# Interface mutations in a minibinder against NsrR

The target was the HTH-type transcriptional regulator NsrR from Pseudomonadota.

Target sequence: MRLTLHTDYAFRILMHLTANNESLSTIDQIAKIYNISKNHLVKVVNTLVKAGFVEAIRGKGGGLRLAFKPKEINLGAVVRATEPDFALVECFLPTNSCIISPTCGLKHIFNKAISNFLKELDSYNLHDLSLNKEKIAGIAKI

Starting binder sequence: PLSLAELVRRAIRRRDYPGVARYAARLLARYLRRRGGAEEYAKAFRRARLDFYAGKPDGRERLIRLVDRAQ

Predicted complex (target, then binder):
Amino acid sequence: MRLTLHTDYAFRILMHLTANNESLSTIDQIAKIYNISKNHLVKVVNTLVKAGFVEAIRGKGGGLRLAFKPKEINLGAVVRATEPDFALVECFLPTNSCIISPTCGLKHIFNKAISNFLKELDSYNLHDLSLNKEKIAGIAKI
Amino acid sequence: PLSLAELVRRAIRRRDYPGVARYAARLLARYLRRRGGAEEYAKAFRRARLDFYAGKPDGRERLIRLVDRAQ
């Protein structure tokens, strides 16, 4: 299983905003710190704003901030909002599944594994990641 | 043609979380433009959406009720 780069960047943005909760952060600042293209970050930020995790504040002195306290944003919620699907069995999607029983046991087992993966992430929030807050904030000051 | 509220409800039933993000944001924005000053509704909507993404059972039900009220 592989999460997309979109979700990876979403977590980087959220961790950055968690560590820098006293000020607004711009896309330019985040792109420079994490060496990520601005075009890609704009798309990820748009996803996070539409999902309601991030507020974008317009105008001079504007930027990004978390829409909720870090403790309120669980990791499973972020993954659900940013991943298009969990096609773990993409290589099994062709005709082989159609030839076997409609209630294919392997597909059920994979769906259960995905559910357990998300449930594990549901037990953690952005605050739980703040153990590295001082290190991340020190990097952002550069 | 499916209304915006029907698109959100369908996405919720299918657990299409990216679809919910897209359609719910549009629904909330439209509702706030029509009503003006619906702060308590917006707060409740954002909370229910957050709880829905977190997989909380009551978040899904609360979000559906709020979608129905915005119709």

All structures were generated computationally, and all effects on binding were predicted from those modelled interfaces rather than measured.

## R46I/A54R

Once R46I/A54R was introduced, the predicted interaction with the target was severely undermined. In helix 3 of the starting binder, R46 had grazed target F68, and A54 had lain just within reach of target N74, A77, R80 and D122. The variant could not be placed reliably on the target. An arginine near target R80 may have brought crowding and charge repulsion, but neither mutation was tested alone. The starting design remained the parent.

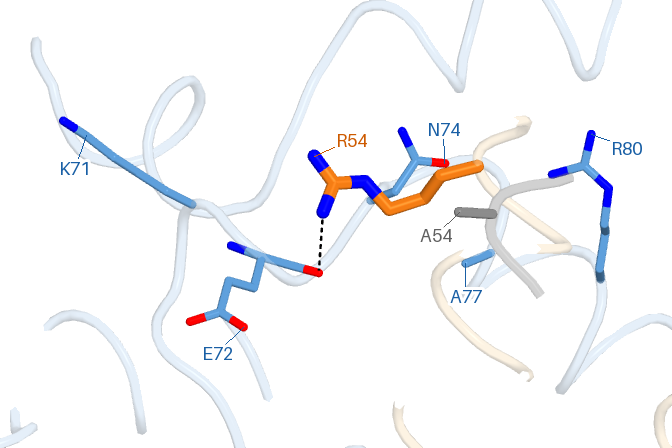
Binder mutation A54R, with the old side chain in gray, the new one in orange, and target residues including N74, A77 and R80 in blue. Each close-up shows one of several predicted models, with close polar atoms joined by dashes; a bond that most other predictions lack is treated as absent in the text.

## L50F

In terms of predicted binding, L50F was a large step backward from the parent. Binder L50, in helix 3, had rested against target F53, F68 and E72, whereas the variant had no dependable bound arrangement. Phenylalanine is also hydrophobic, so the likely difficulty was fitting its larger, rigid ring beside two target aromatics.

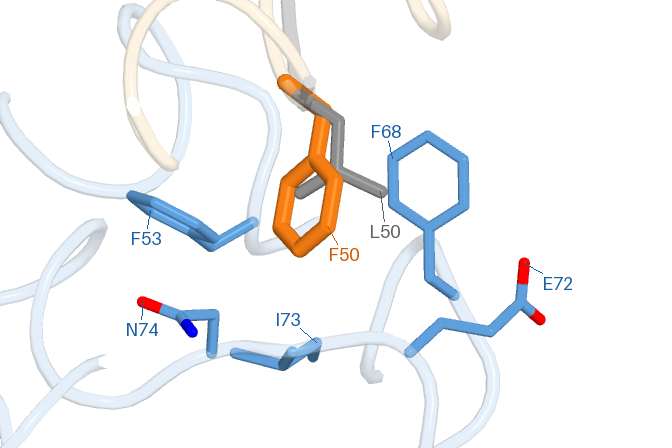
Binder mutation L50F beside target F53, F68 and E72.

## Y17L/A54Q/G55E

The predicted change in binding for Y17L/A54Q/G55E was a decrease. In binder helix 2, L17 kept the tyrosine's contact with target R80. Binder Q54 replaced alanine's light contacts with packing against target N74 and A77 and hydrogen bonds to the backbone of target E72 and N74. In the following loop, binder E55 formed a salt bridge with target R80, which glycine had only skimmed, but also approached the like charge of target D122. That repulsion, or the loss of the aromatic ring, may have outweighed the new bonds.

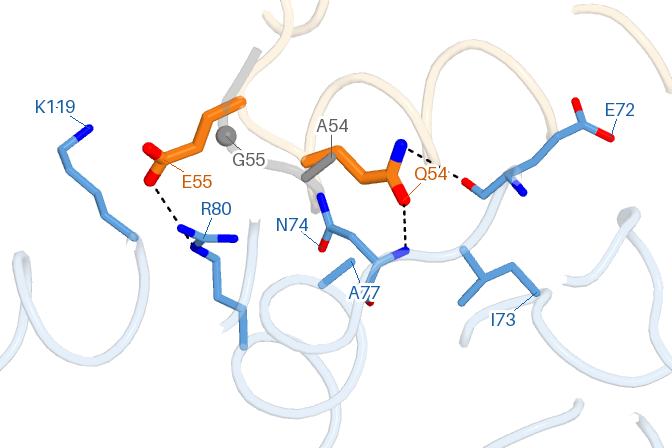
Binder mutations A54Q/G55E with target E72, N74, A77 and R80.

## P18Q/A21V/L50I

Applied to the parent, P18Q/A21V/L50I was predicted to favor binding. In helix 2, binder P18 had made only glancing contacts, whereas Q18 hydrogen-bonded to the backbone of target A81 and E83 and lay against target P84. Binder V21 extended alanine's contact with target A51 to target K50 and A81. Binder I50 retained target F53 and F68 but left target E72. Elsewhere, binder R46 and A54 settled against target F68 and N74, respectively, while binder R49 lost its contacts with target A51.

The new hydrogen bonds and fuller packing plausibly helped, although no single mutation could be credited. All three were carried forward.

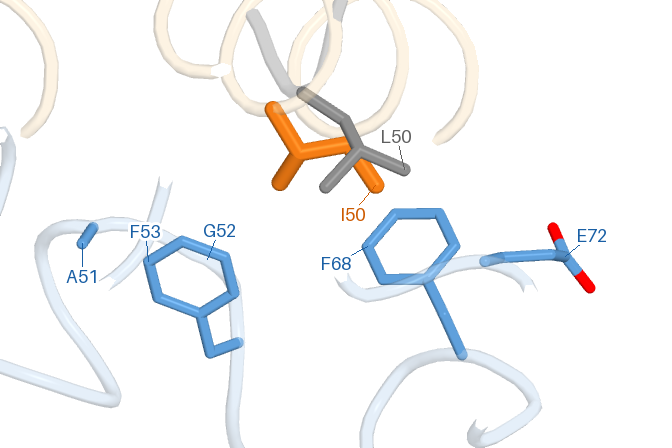
Binder mutation L50I near target F53, F68 and E72.

## Y17K/R47M

With Y17K/R47M in place, the modelled interaction was greatly weakened. In the parent, binder Y17 had leaned on target R80, while binder R47, in helix 3, had contacted target F68 and formed a salt bridge with target E72. No trustworthy complex emerged for the variant. Placing a positive charge beside target R80 and removing the salt bridge could each have contributed.

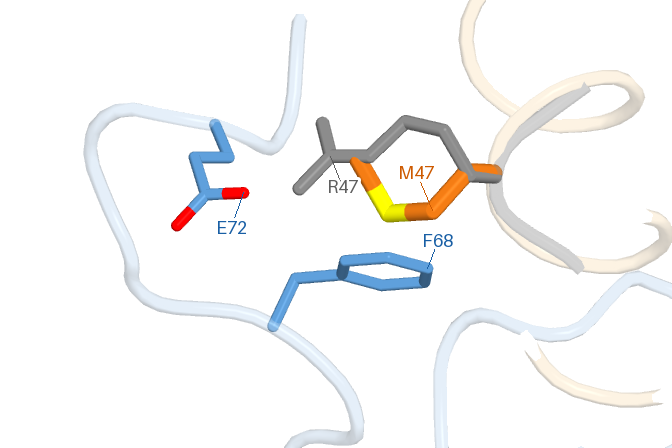
Binder mutation R47M, laid onto the parent's pose, with target F68 and E72.

## G55A

For predicted binding, G55A was an improvement over the parent. The binder's loop glycine had made no persistent target contact, and alanine only brushed target R80. Binder R49 also regained its packing against target A51 and its hydrogen bond to that residue's backbone. Since alanine restricts backbone freedom, the benefit may have come from steadying the end of helix 3. This variant became the parent.

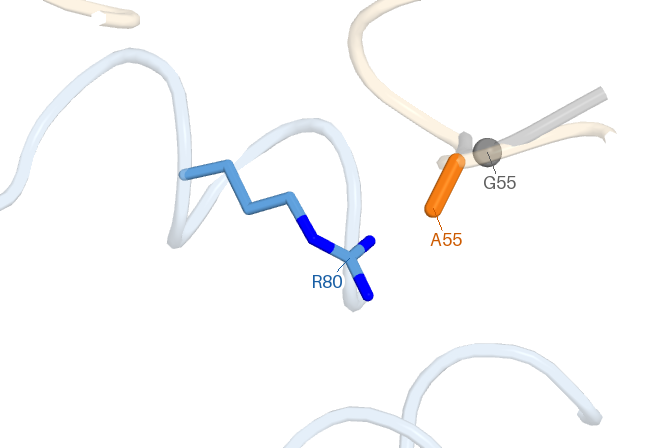
Binder mutation G55A beside target R80.

## R49M

The computed effect of R49M on binding was essentially nil. Binder R49, in helix 3, had hydrogen-bonded to the backbone of target K50 and A51 and packed against the latter, whereas methionine only skimmed target K50, A51 and G52. Meanwhile, binder K43 reached target F68, binder R46 reached target G52, and binder R47 bonded to the backbone of target E72. These gains may have offset the losses, and the parent was retained.

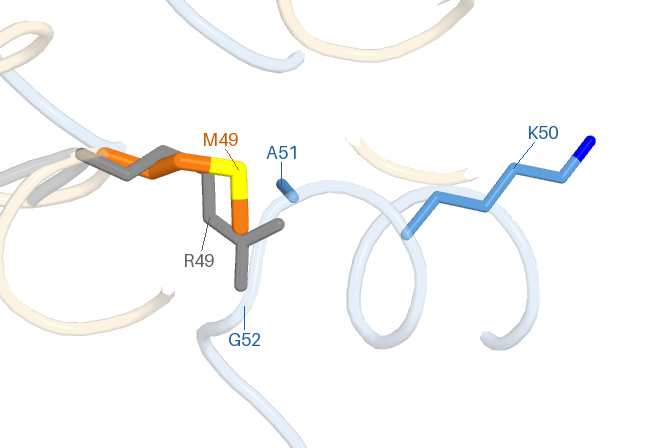
Binder mutation R49M with target K50, A51 and G52.

## Y17E

Introduced into the parent, Y17E was predicted to disfavor binding. Binder E17 still lay against target R80 but formed no salt bridge with it. Binder R46 gained one with target E55, while binder R49 lost its contacts with target A51. A broad aromatic face may have suited target R80 better than an opposite charge did.

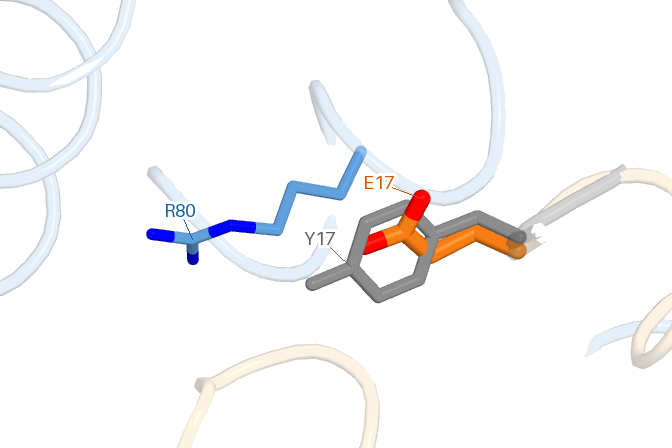
Binder mutation Y17E next to target R80.

## V21P/A25S/D58G

Once V21P/A25S/D58G was made, the predicted interaction was sharply undermined. Binder P21 kept target K50 but lost valine's contacts with target A51 and A81. Further along helix 2, S25 only grazed target K50, against which alanine had packed. Binder loop position 58 made no lasting target contact with either residue. Proline lacks the amide hydrogen needed within a helix, making V21P the likeliest cause, though it was not isolated.

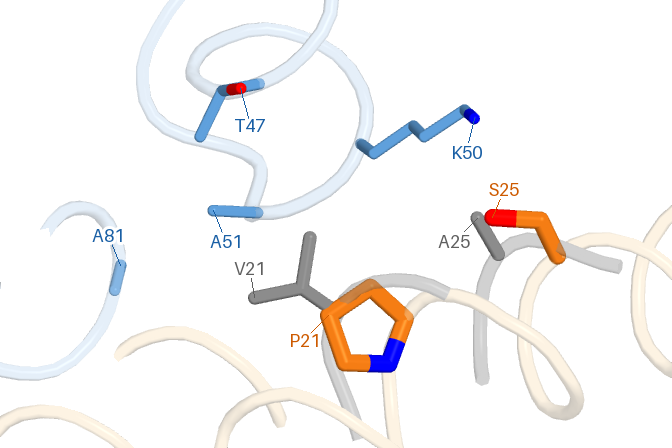
Binder mutations V21P/A25S with target T47, K50, A51 and A81.

## A25S/R49M

In terms of modelled binding, A25S/R49M was an advance on the parent. Binder S25 rested against target K50 as alanine had. Binder M49 gave up arginine's hydrogen bonds but stayed packed against target A51, and binder K43, R46 and R47 gained the same contacts as with R49M alone. Because R49M had been neutral on this same parent, the gain appeared to require serine, possibly in cooperation with methionine. The serine's own contacts did not explain why. Both mutations were carried forward.

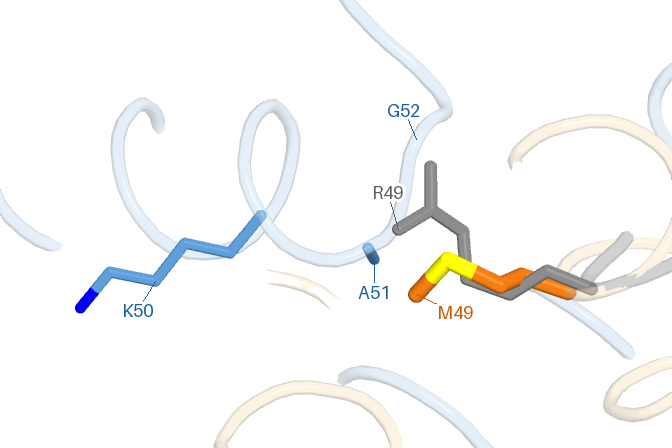
Binder mutation R49M alongside target K50, A51 and G52.

## K43F/R46M

For K43F/R46M, the predicted change in binding was a large decrease. Both of these helix 3 residues of the binder had contacted target F68, and R46 had also met target G52. The variant's position on the target was uncertain, so no new contacts could explain the result. Long, positively charged side chains may have suited this edge of the interface better than a hydrophobic pair.

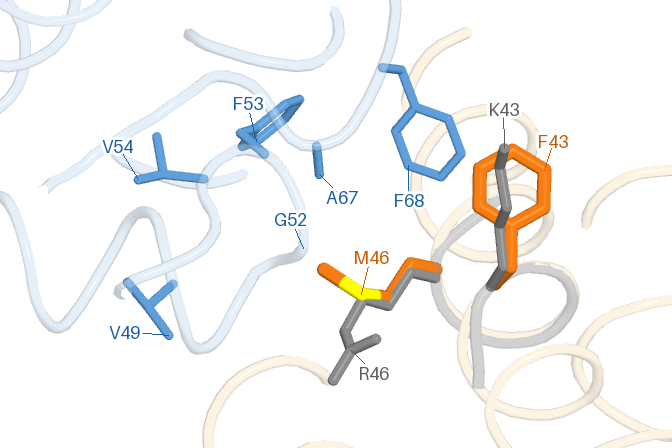
Binder mutations K43F/R46M, superimposed on the parent's pose, near target G52, A67 and F68.

## R47Y

Applied to the parent, R47Y disfavored binding in the prediction. Tyrosine kept the contact with target F68 and both packed against and hydrogen-bonded to target E72, replacing arginine's bond to that residue's backbone. However, binder K43 and R46 lost their packing against the target. The ring may have displaced these neighbors, and it also removed a positive charge near the acidic target E72.

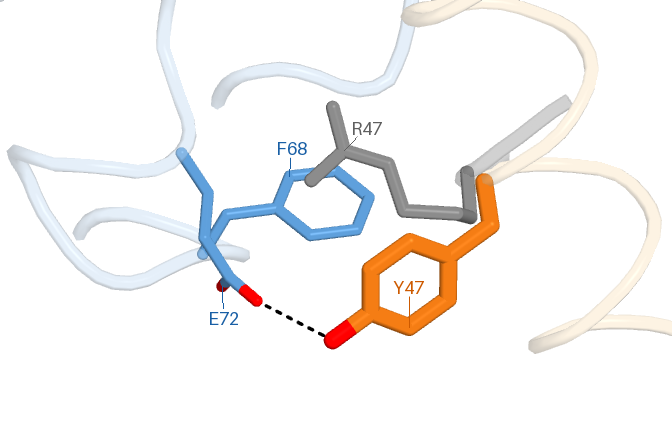
Binder mutation R47Y with target F68 and E72.

## R46Y

After R46Y was made, the predicted interaction was preserved at about the parent's level. Binder Y46 lay against target G52 and F68 just as arginine had, suggesting that covering this surface mattered more than charge. The mutation was not adopted.

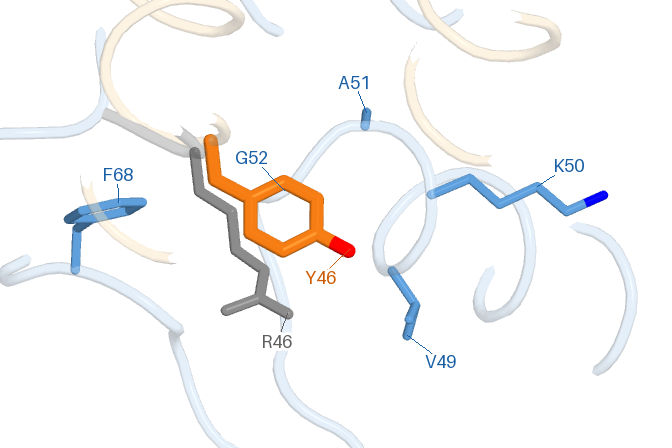
Binder mutation R46Y near target G52 and F68.

## R47P/I50K

In predicted binding, R47P/I50K was a major step back from the parent. Binder P47 still met target F68 but lost the hydrogen bond to the backbone of target E72. The lysine at binder position 50 kept target F68 and exchanged target F53 for E72. Binder Q18 and R46 gained contacts with target E83 and A67, respectively, but binder K43 left target F68, and binder Y53 lost its bond to the backbone of target A51. A proline within helix 3 and a charge on a hydrophobic patch were both plausible causes.

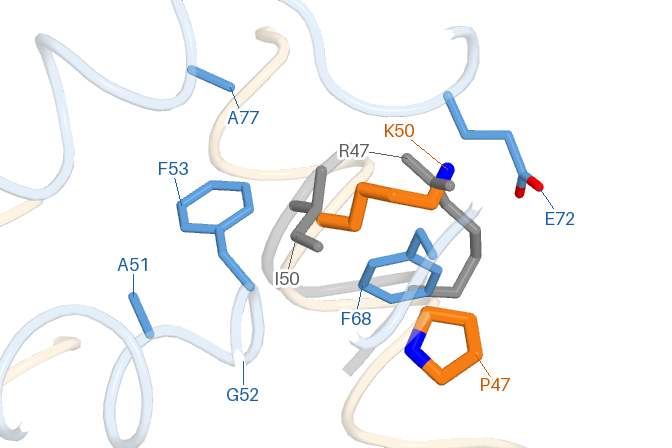
Binder mutations R47P/I50K with target F53, F68 and E72.

## S25K

The computed change in binding for S25K was a steep decrease. Both serine and lysine lay against target K50, so the contacts alone did not account for it. Repulsion between the two lysines, or excess bulk where alanine and serine had fitted, may have been responsible.

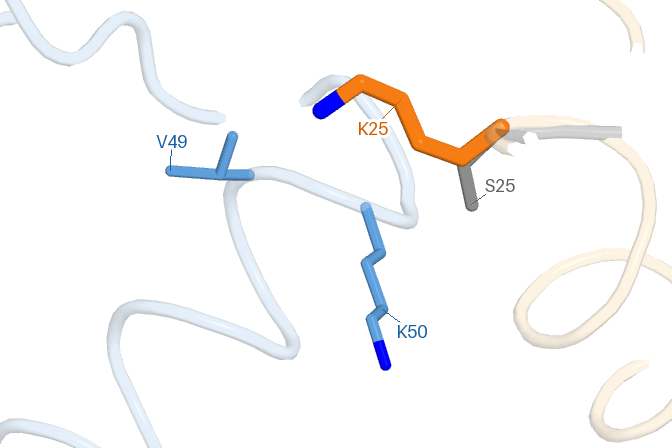
Binder mutation S25K beside target V49 and K50.

## Y53D

Made in the parent, Y53D was predicted to strongly disfavor binding. Binder Y53, in helix 3, had nestled among target A51, F53, A77 and A81, hydrogen-bonding to the backbone of target A51 and, through its own backbone, to target R80. The variant yielded no reliable binding mode. A short, charged aspartate probably could neither fill this largely nonpolar site nor tolerate burial there.

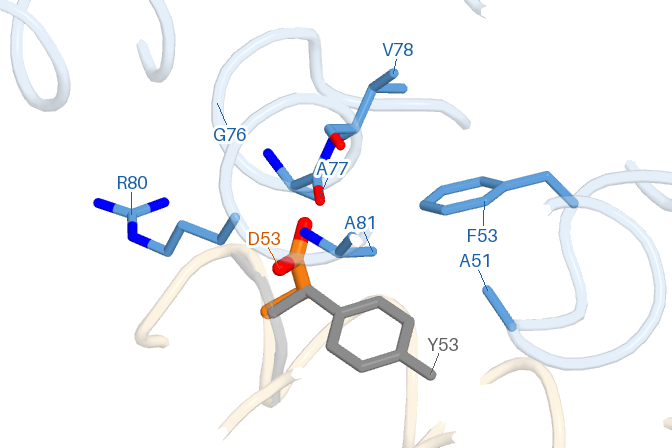
Binder mutation Y53D, laid onto the parent's pose, among target A51, F53, A77, R80 and A81.

## P18Q/A21V/A25S/R49M/L50I/G55A

The best design overall carried P18Q/A21V/A25S/R49M/L50I/G55A. It was predicted to bind far better than the starting design, and its interface was modelled with confidence.

Final binder sequence: PLSLAELVRRAIRRRDYQGVVRYASRLLARYLRRRGGAEEYAKAFRRAMIDFYAAKPDGRERLIRLVDRAQ

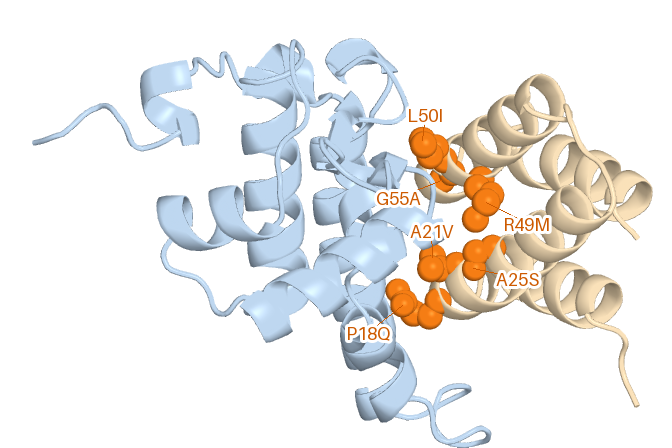
The whole final complex, with the target in pale blue, the binder in pale orange and the side chains that differ from the start as orange spheres.

Against NsrR, the predictions favored an interface built around binder helix 3, with tyrosine at position 53 filling the site among target A51, F53, A77 and A81, and an aliphatic residue at 50 against target F53 and F68. Arginine was preferred to tyrosine at binder position 47, near target E72, whereas 46 accepted either. Position 49 accepted arginine or methionine, and the best design had lysine at 43 and alanine at 54 and 55.

On binder helix 2, the predictions favored tyrosine at 17 against target R80 and a small residue at 25 beside target K50, particularly serine paired with binder M49. Glutamine at 18, bonding to the backbone of target R80 and A81 in the final model, and valine at 21 were favored as a set with binder I50.

The predictions argued against phenylalanine at binder position 50, acidic residues at 17 or 53, and lysine at 25. With less certainty, because the mutations came in combinations, they also disfavored proline at 21 or 47, lysine at 17 or 50, long side chains at 54, and a hydrophobic pair at 43 and 46.